The starting design is an 87-residue minibinder that lays its second and fourth helices against a largely helical face of its target, the His-Xaa-Ser system protein HxsD from Pseudomonadota.

Target sequence: MSAQILTIHLNLKEGNLLLEALAECPFKSVFELIGSLNQQANDLFVTGIAANERQPFVFTESELSLAMQALSKMPYHRVNQLLTEINQQIHHQLNLHLAVVPTEHVDI

Starting design: SKEAEREAERLYQQIKASKDPQEVFRLGIKAWILLTDSGQPELALKFALRLIKRLKKKDTPENRFMVEQFSNLAVFSAKQIERLRNQ

Predicted complex (target, then binder):
């Protein structure tokens, strides 16, 4: 299991779409991730938090990879916006590590 | 809405006819999400409890896992109902 933790901000509908995608997988391969996400949703969506307000869900790298694989198996029109959003959030976190390397000038 | 409730009932009838635990899980999750996303947490709670009762009729590892997951979803639905009452 990767030691890296990634935080992906999801609202309730986005979390439920991910849950639906995971439910399409053989559930023995995903049951721990499903349990984790359900527990996190119960902890995050408390009084005062609107359902459309994104909350910080945490994933290991392997969990996030599994989530992205599951979403990719869904009909594209249902998941394309969520896949784009998750990829943008991942890219943003990784770009903080790359901010000191000029991308235009790495010619090697 | 009434359309979400009708679709959830249709999915429940498919669950009753299924002998495949993977299909039961998929359809159950889909129905619960449909009721939740349409703003009907009372119906989502009722659906989850109804499915749990059915799953408990046969003690298999798959059914125990599903009971655990739908129990967690029922708790979420119950909390959602209370949040709406307190807002």
């Amino acid at each position: 299991m990767s030691a890296q933790i990634l935080t992906i901000h999801l609202n309730l509908k986005e979390g439920n779409l991910l849950l639906e995608a995971l439910a399409e997988c053989p559930f023995k391969s995903v049951f721990e991730l499903i349990g984790s996400l359900n527990q996190q949703a119960n902890d995050l969506f408390v009084t005062g938090i609107a359902a459309n307000e994104r909350q910080p869900f945490v994933f290991t790298e392997s969990e996030l990879s599994l989530a992205m694989q599951a979403l990719s198996k869904m009909p594209y029109h249902r998941v394309n916006q969520l896949l784009t959003e998750i990829n943008q959030q991942i890219h943003h976190q990784l770009n903080l590590h790359l901010a000191v390397v000029p991308t235009e000038h790495v010619d090697i | 809405s009434k359309e979400a409730e009708r679709e959830a009932e249709r999915l429940y009838q498919q669950i009753k006819a299924s002998k495949d635990p993977q299909e039961v899980f998929r359809l159950g999750i889909k129905a619960w999400i449909l009721l939740t996303d349409s703003g009907q947490p009372e119906l989502a709670l009722k659906f989850a409890l109804r499915l749990i009762k059915r799953l408990k009729k046969k003690d298999t590892p798959e059914n125990r896992f599903m009971v655990e997951q739908f129990s967690n979803l029922a708790v979420f639905s119950a909390k959602q109902i209370e949040r709406l009452r307190n807002q």

On binder helix 2, Phe25, Ile29 and Ile33 cover a hydrophobic strip that includes target Leu19, Ala23, Phe27 and Ile34. Nearby, binder Arg26 forms a salt bridge with target Glu24, and binder Asp37 hydrogen-bonds to target Asn16. Helix 4 sets Phe65 against target Phe27 and Phe31, rests Phe76 on a patch around target Leu12, and reaches the target backbone with Arg83. All structures and binding outcomes here come from computation, not measurement.

Each design mutates the best one so far, called the baseline.

## Design 1: Q80E

What happens when Q80E puts a negative charge on binder helix 4?

Result: The design ranks better and becomes the baseline. Binder Gln80 only grazes target Leu12, and Glu80 has no lasting target contact. Binder Arg83, however, gains a hydrogen bond to the backbone of target Ile49, so the benefit may be indirect.

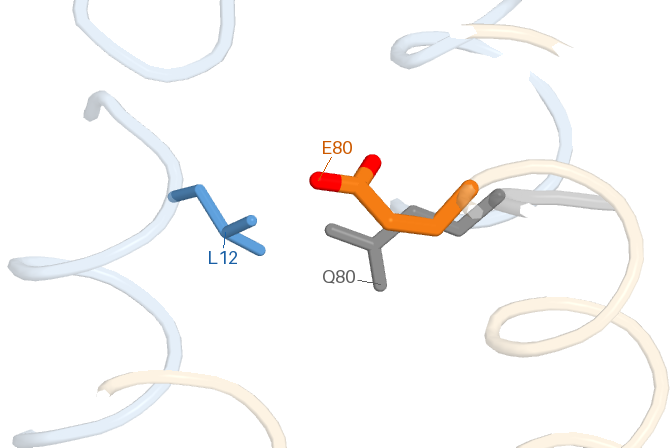
Q80E near target Leu12, with the old side chain gray, the new one orange and target residues blue. These views use one predicted model apiece and draw its polar contacts as dashes; the description keeps to bonds found in a majority of the models.

## Design 2: K30N and R83A

How does the binder fare when K30N and R83A remove two positive charges?

Result: It ranks far worse. Binder position 30 stays at the fringe of the interface, but Ala83 loses arginine's hydrogen bonds to the backbone of target Phe45 and Ile49. Bonds to target Asn16 and Asn42 also disappear. R83A looks the likelier cause, though the pair is tested together.

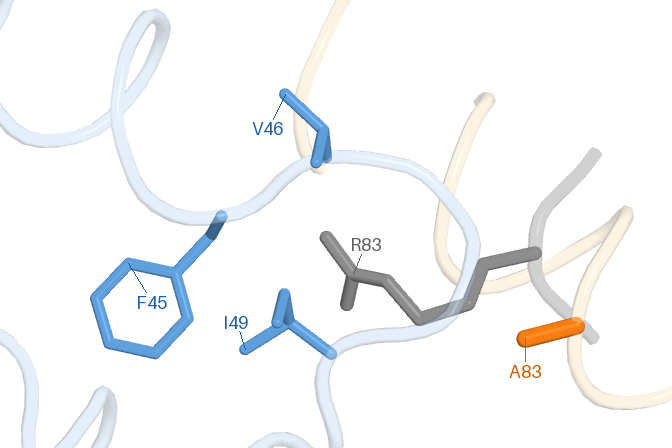
R83A with target Phe45, Val46 and Ile49.

## Design 3: R83L

Can a hydrophobic side chain, introduced by R83L, stand in for that arginine?

Result: The mutation is predicted to impair binding. Binder Leu83 merely brushes target Ile49, and the same hydrogen bonds vanish. Leucine's side chain cannot donate to backbone carbonyls, which suggests that this position benefits from a long hydrogen-bond donor.

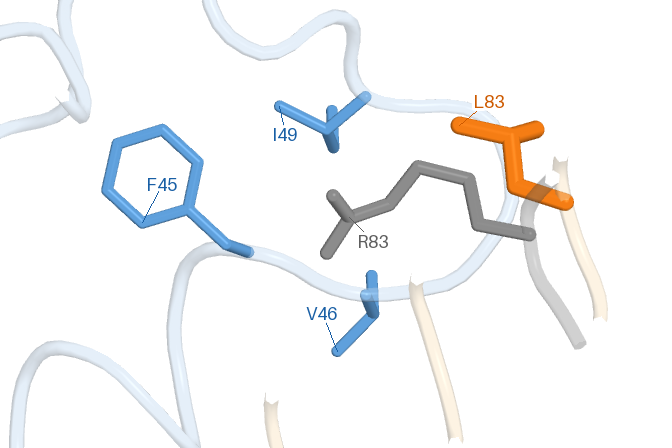
R83L with target Phe45, Val46 and Ile49.

## Design 4: W32S and F65V

What if W32S and F65V trade two aromatic residues for small ones?

Result: A much weaker binder is expected. Binder Val65 still meets target Phe27 and Phe31 but no longer reaches Ile34, and binder Gln69 lets go of target Ile34 and Asn38. Binder Trp32 has only a glancing contact with target Asn16 to lose, so any cost there may arise within the binder.

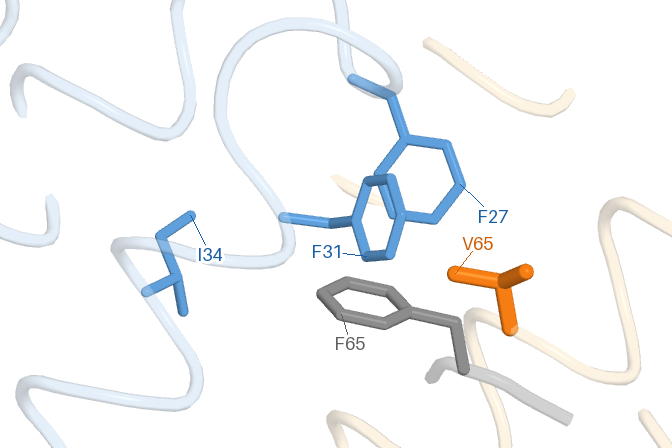
F65V with target Phe27, Phe31 and Ile34.

## Design 5: I33T, Q69L and F76L

How do I33T, Q69L and F76L, all at the interface, act together?

Result: They are predicted to destabilize the complex. Binder Thr33 gives up isoleucine's snug fit against target Asn16, Leu19 and Glu20. Binder Leu76 loses target Leu12 and Phe45, while binder Leu69 stays against target Ile34. Reduced hydrophobic coverage is a plausible cause, but no single mutation can be blamed.

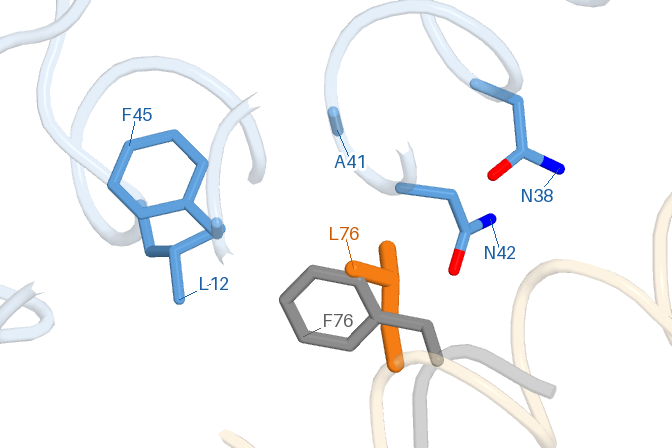
F76L with target Leu12, Asn38, Ala41, Asn42 and Phe45.

## Design 6: R26E, Q69Y and N86D

What follows when R26E reverses a charge, Q69Y adds a ring and N86D adds an acid?

Result: The design ranks far worse, and its placement on the target is too uncertain to read contacts. Binder Glu26 would probably repel target Glu24, arginine's salt-bridge partner. Binder Tyr69 may also crowd target Ile34 and Asn38, whereas binder Asn86 has little contact to lose.

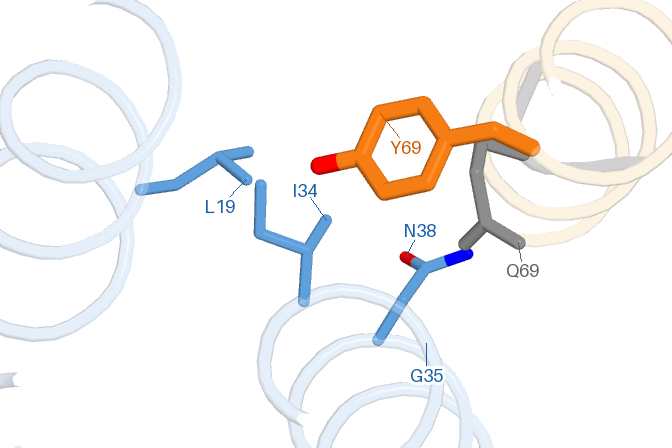
Q69Y with target Leu19, Ile34, Gly35 and Asn38.

## Design 7: W32L

Does W32L, a single mutation that stays hydrophobic, make a difference?

Result: Binding is predicted to be greatly impaired, and no reliable bound arrangement emerges. The faint contact of binder Trp32 with target Asn16 cannot explain this. Since both designs lacking the tryptophan fall far behind, its large ring may support the binder's own fold.

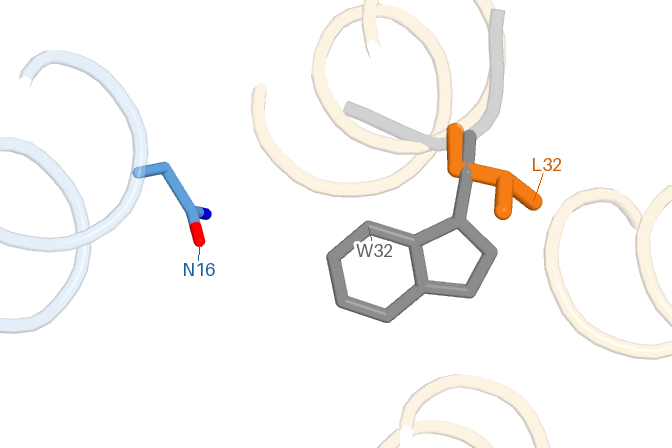
W32L near target Asn16.

## Design 8: N72Q

What does lengthening an amide side chain by one carbon, through N72Q, do?

Result: It is predicted to stabilize the complex, and N72Q joins the baseline. Binder Asn72 bonds to target Asn42 only through its backbone. Gln72 keeps that bond, lies against target Asn38 and Gln39, and adds side-chain hydrogen bonds to target Gln39 and Asn42. Amides both donate and accept such bonds, so the extra reach appears to suit this amide-rich patch.

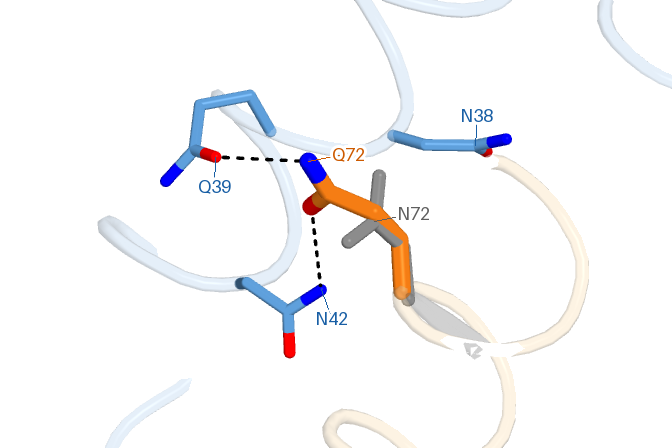
N72Q with target Asn38, Gln39 and Asn42.

## Design 9: T36S, D37E and F76K

How do the conservative T36S and D37E combine with F76K, which swaps a ring for a charge?

Result: A stronger binder is expected, and all three are carried forward. Binder Lys76 gives up much of phenylalanine's packing but still rests on target Leu12 and now hydrogen-bonds to target Asn16, a bond that binder position 37 loses. Binder Ser36 has no steady partner, and binder Leu73 settles onto target Leu19. Lysine's hydrocarbon stem and polar tip may suit this mixed surface, although the credit cannot be divided.

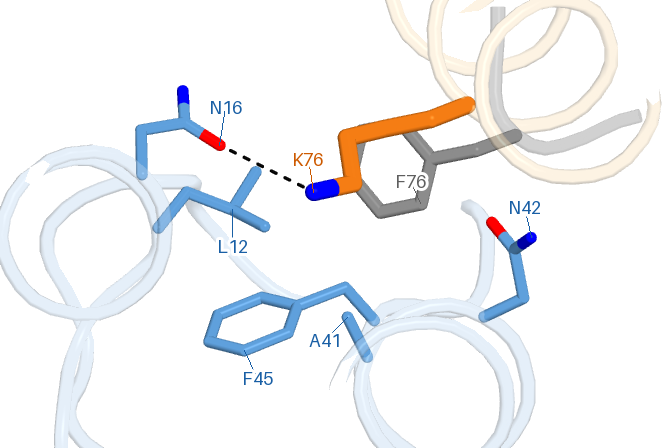
F76K with target Leu12, Asn16, Ala41, Asn42 and Phe45.

## Design 10: L73Y

What if L73Y places a hydroxyl-bearing ring in the middle of helix 4?

Result: This design ranks worse than the baseline. Binder Tyr73 keeps the contact with target Leu19 and adds packing and a hydrogen bond to target Asn38. Meanwhile, binder Gln72, Lys76 and Arg83 lose bonds to target Gln39, Asn16 and Ile49, respectively. In this setting, those losses seem to outweigh the local gain.

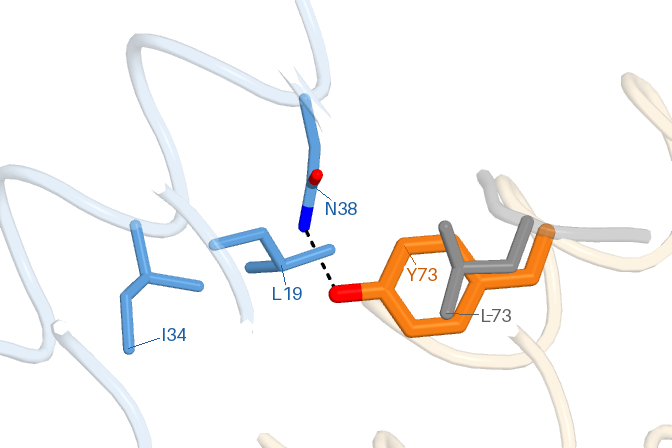
L73Y with target Leu19, Ile34 and Asn38.

## Design 11: F65L

Does it matter if F65L replaces an aromatic ring with a branched hydrocarbon?

Result: Predicted binding is about unchanged, and the baseline stays. Binder Leu65 holds target Phe27 and Phe31 but loses Ile34, while binder Gln69 shifts its bonding from target Asn38 to the target backbone. A sizeable hydrophobic side chain seems sufficient here.

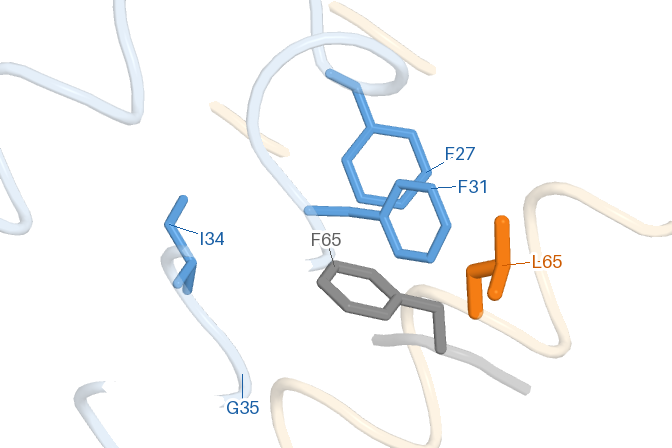
F65L with target Phe27, Phe31, Ile34 and Gly35.

## Design 12: I29Y, I33Y and E82M

What happens when I29Y and I33Y enlarge the face of helix 2, alongside E82M on helix 4?

Result: The design ranks far worse, with no trustworthy model of the complex. In the baseline, the binder's isoleucines lie close against the target helix from Asn16 to Ala23, where tyrosines may not fit. Replacing binder Glu82, which rests on target Thr47, could also contribute.

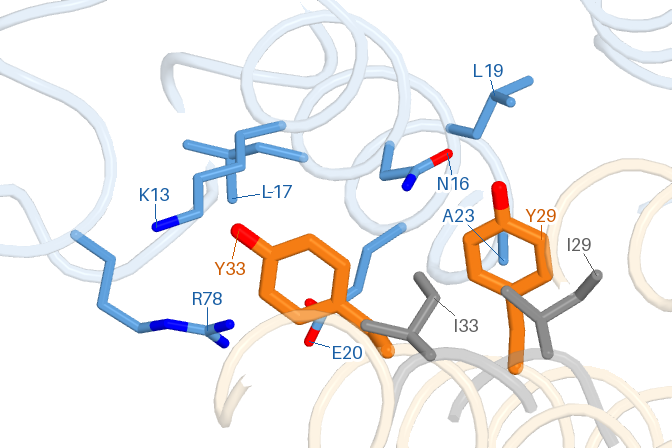
I29Y and I33Y with target residues including Asn16, Leu19, Glu20 and Ala23.

## Design 13: P61E

How does exchanging a rigid proline for an acid, through P61E, affect the design?

Result: It ranks about the same and is not kept. Neither residue at binder position 61, early in helix 4, makes persistent contact with the target, which fits the neutral outcome.

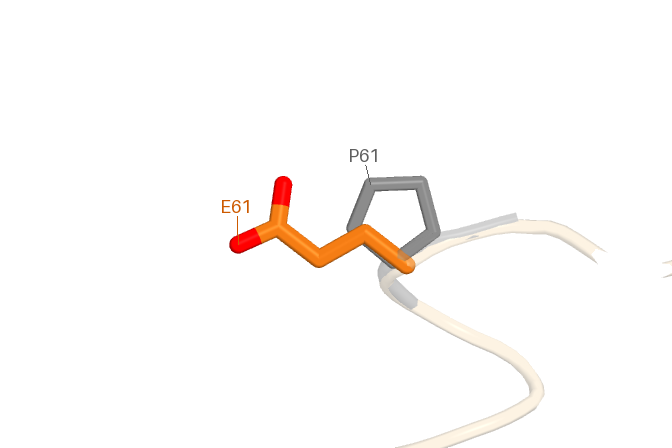
P61E, with no target residue close enough to be drawn.

## Design 14: M66I

What does M66I change by making a flexible hydrophobic side chain branched?

Result: The complex is predicted to be about as stable as before, so the baseline stands. Binder Ile66 sits against target Phe27, which Met66 only skims, but the closer contact brings no evident advantage.

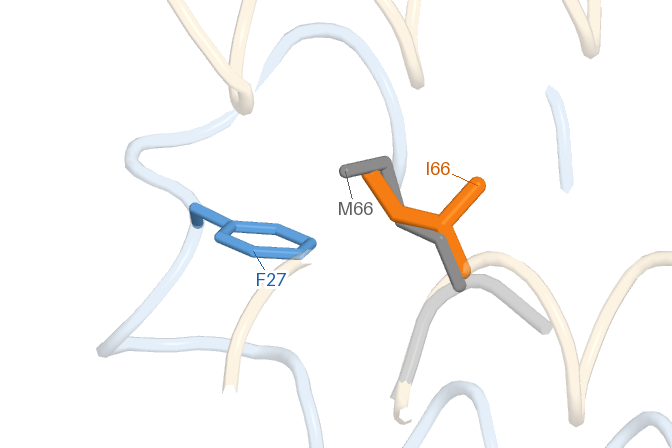
M66I with target Phe27.

## Design 15: A17K, P41L and L73F

How do A17K, P41L and L73F, each on a different helix, fare together?

Result: They are predicted to destabilize the complex severely. Binder Phe73 keeps target Leu19 and adds Asn38, but binder Phe25, Ile29 and Lys76 lose their packing against target Ala23, Leu19 and Leu12, respectively. Binder positions 17 and 41 stay clear of the target, though changing them might shift the helices. The cause remains unresolved.

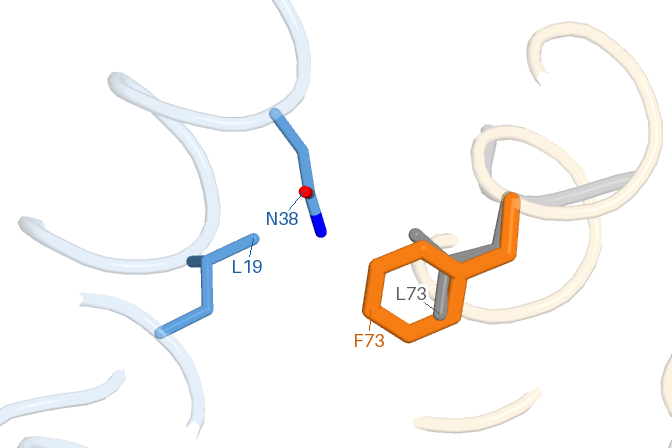
L73F with target Leu19 and Asn38.

## Design 16: F47Y and L73Y

What happens when L73Y returns, accompanied by F47Y on helix 3?

Result: The pair is predicted to improve binding, and both enter the baseline. Binder Tyr73 again touches target Leu19 and bonds to target Asn38. This time binder Lys30 gains a salt bridge to target Glu24, and binder Arg26 and Ile33 gain packing against target Ala23 and Leu19, although binder Gln22 loses bonds to the target backbone.

Only F47Y separates this from design 10, so it makes the difference when Tyr73 is present. Binder Tyr47 has no steady target contact and may act by adjusting how the helices sit.

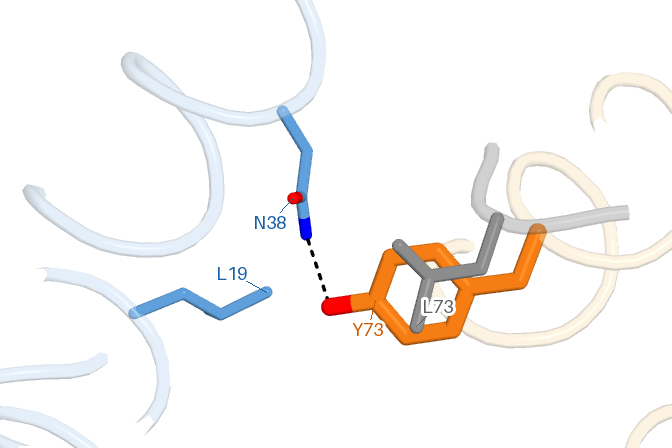
L73Y with target Leu19 and Asn38.

## Design 17: A17K, A44S and F70L

Do A17K, A44S and F70L, spread across three helices, alter the ranking?

Result: A weaker binder is expected. None of these binder positions engages the target before or after, so the contacts offer no explanation. Altered packing inside the binder is one possibility.

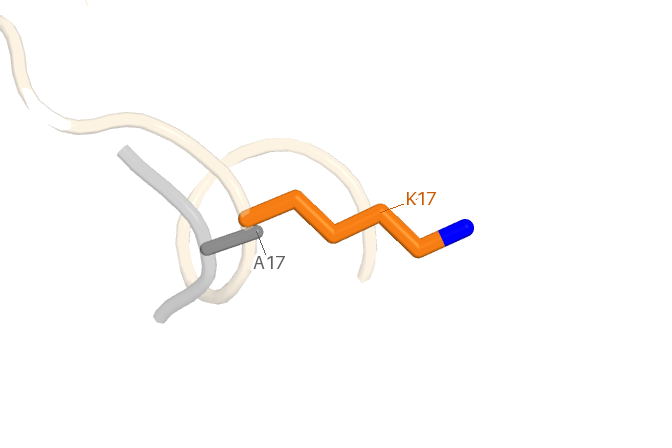
A17K, with no target residue near enough to be drawn.

## Design 18: E37W

What if E37W replaces an acid on helix 2 with a large aromatic residue?

Result: The design ranks far worse and cannot be placed reliably on the target. In the current baseline, binder Glu37 hydrogen-bonds to target Asn16. Tryptophan lacks glutamate's acceptor oxygens and may be too bulky for this polar edge.

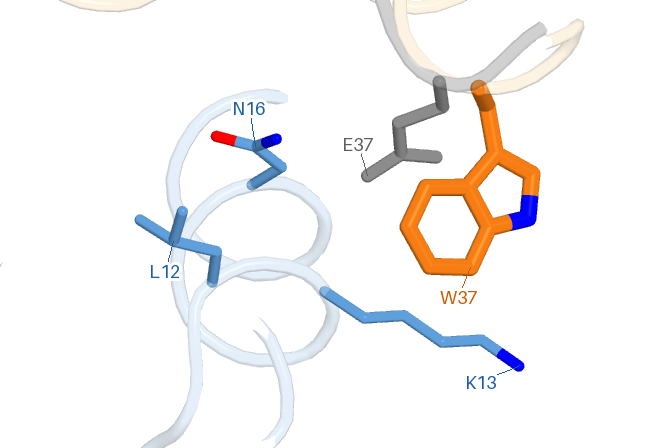
E37W with target Leu12, Lys13 and Asn16.

## The final design

Design 16 is the best overall and ranks far better than the start, with a confidently predicted interface. It carries T36S, D37E, F47Y, N72Q, L73Y, F76K and Q80E.

Final sequence: SKEAEREAERLYQQIKASKDPQEVFRLGIKAWILLSESGQPELALKYALRLIKRLKKKDTPENRFMVEQFSQYAVKSAKEIERLRNQ

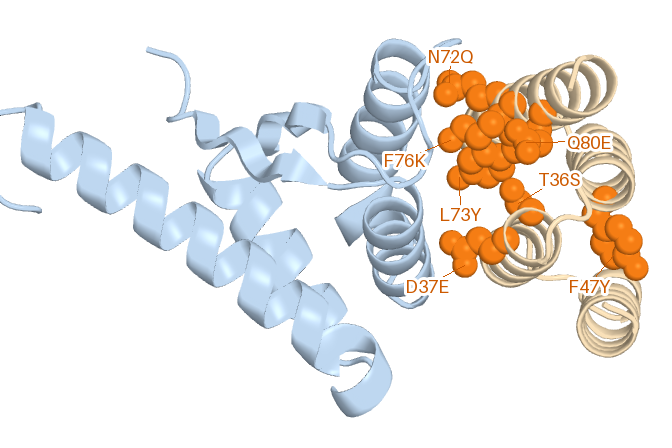
The final complex, with the target pale blue, the binder pale orange and side chains that differ from the start as orange spheres.

## What this target wants from a binder

The predictions favor a closely fitted hydrophobic center. Binder Ile29 and Ile33 cover the area around target Leu19, while binder Phe25, Phe65 and Met66 gather around target Phe27. The binder tolerates leucine at 65 and isoleucine at 66.

Around that center, they favor long polar side chains. Binder Arg26 and Lys30 pair with target Glu24, binder Glu37 bonds to target Asn16, and binder Gln69 and Gln72 bond to target Asn38 and Asn42. Binder Tyr73 spans target Leu19 and Asn38, but is favored only alongside binder Tyr47.

The predictions disfavor tryptophan at binder position 37 and the replacements tried for binder Trp32 and Arg83, even though neither residue is among the final design's main contacts. Less certainly, because the mutations come in groups, they argue against an acid facing target Glu24 and against bulky rings at binder positions 29 and 33.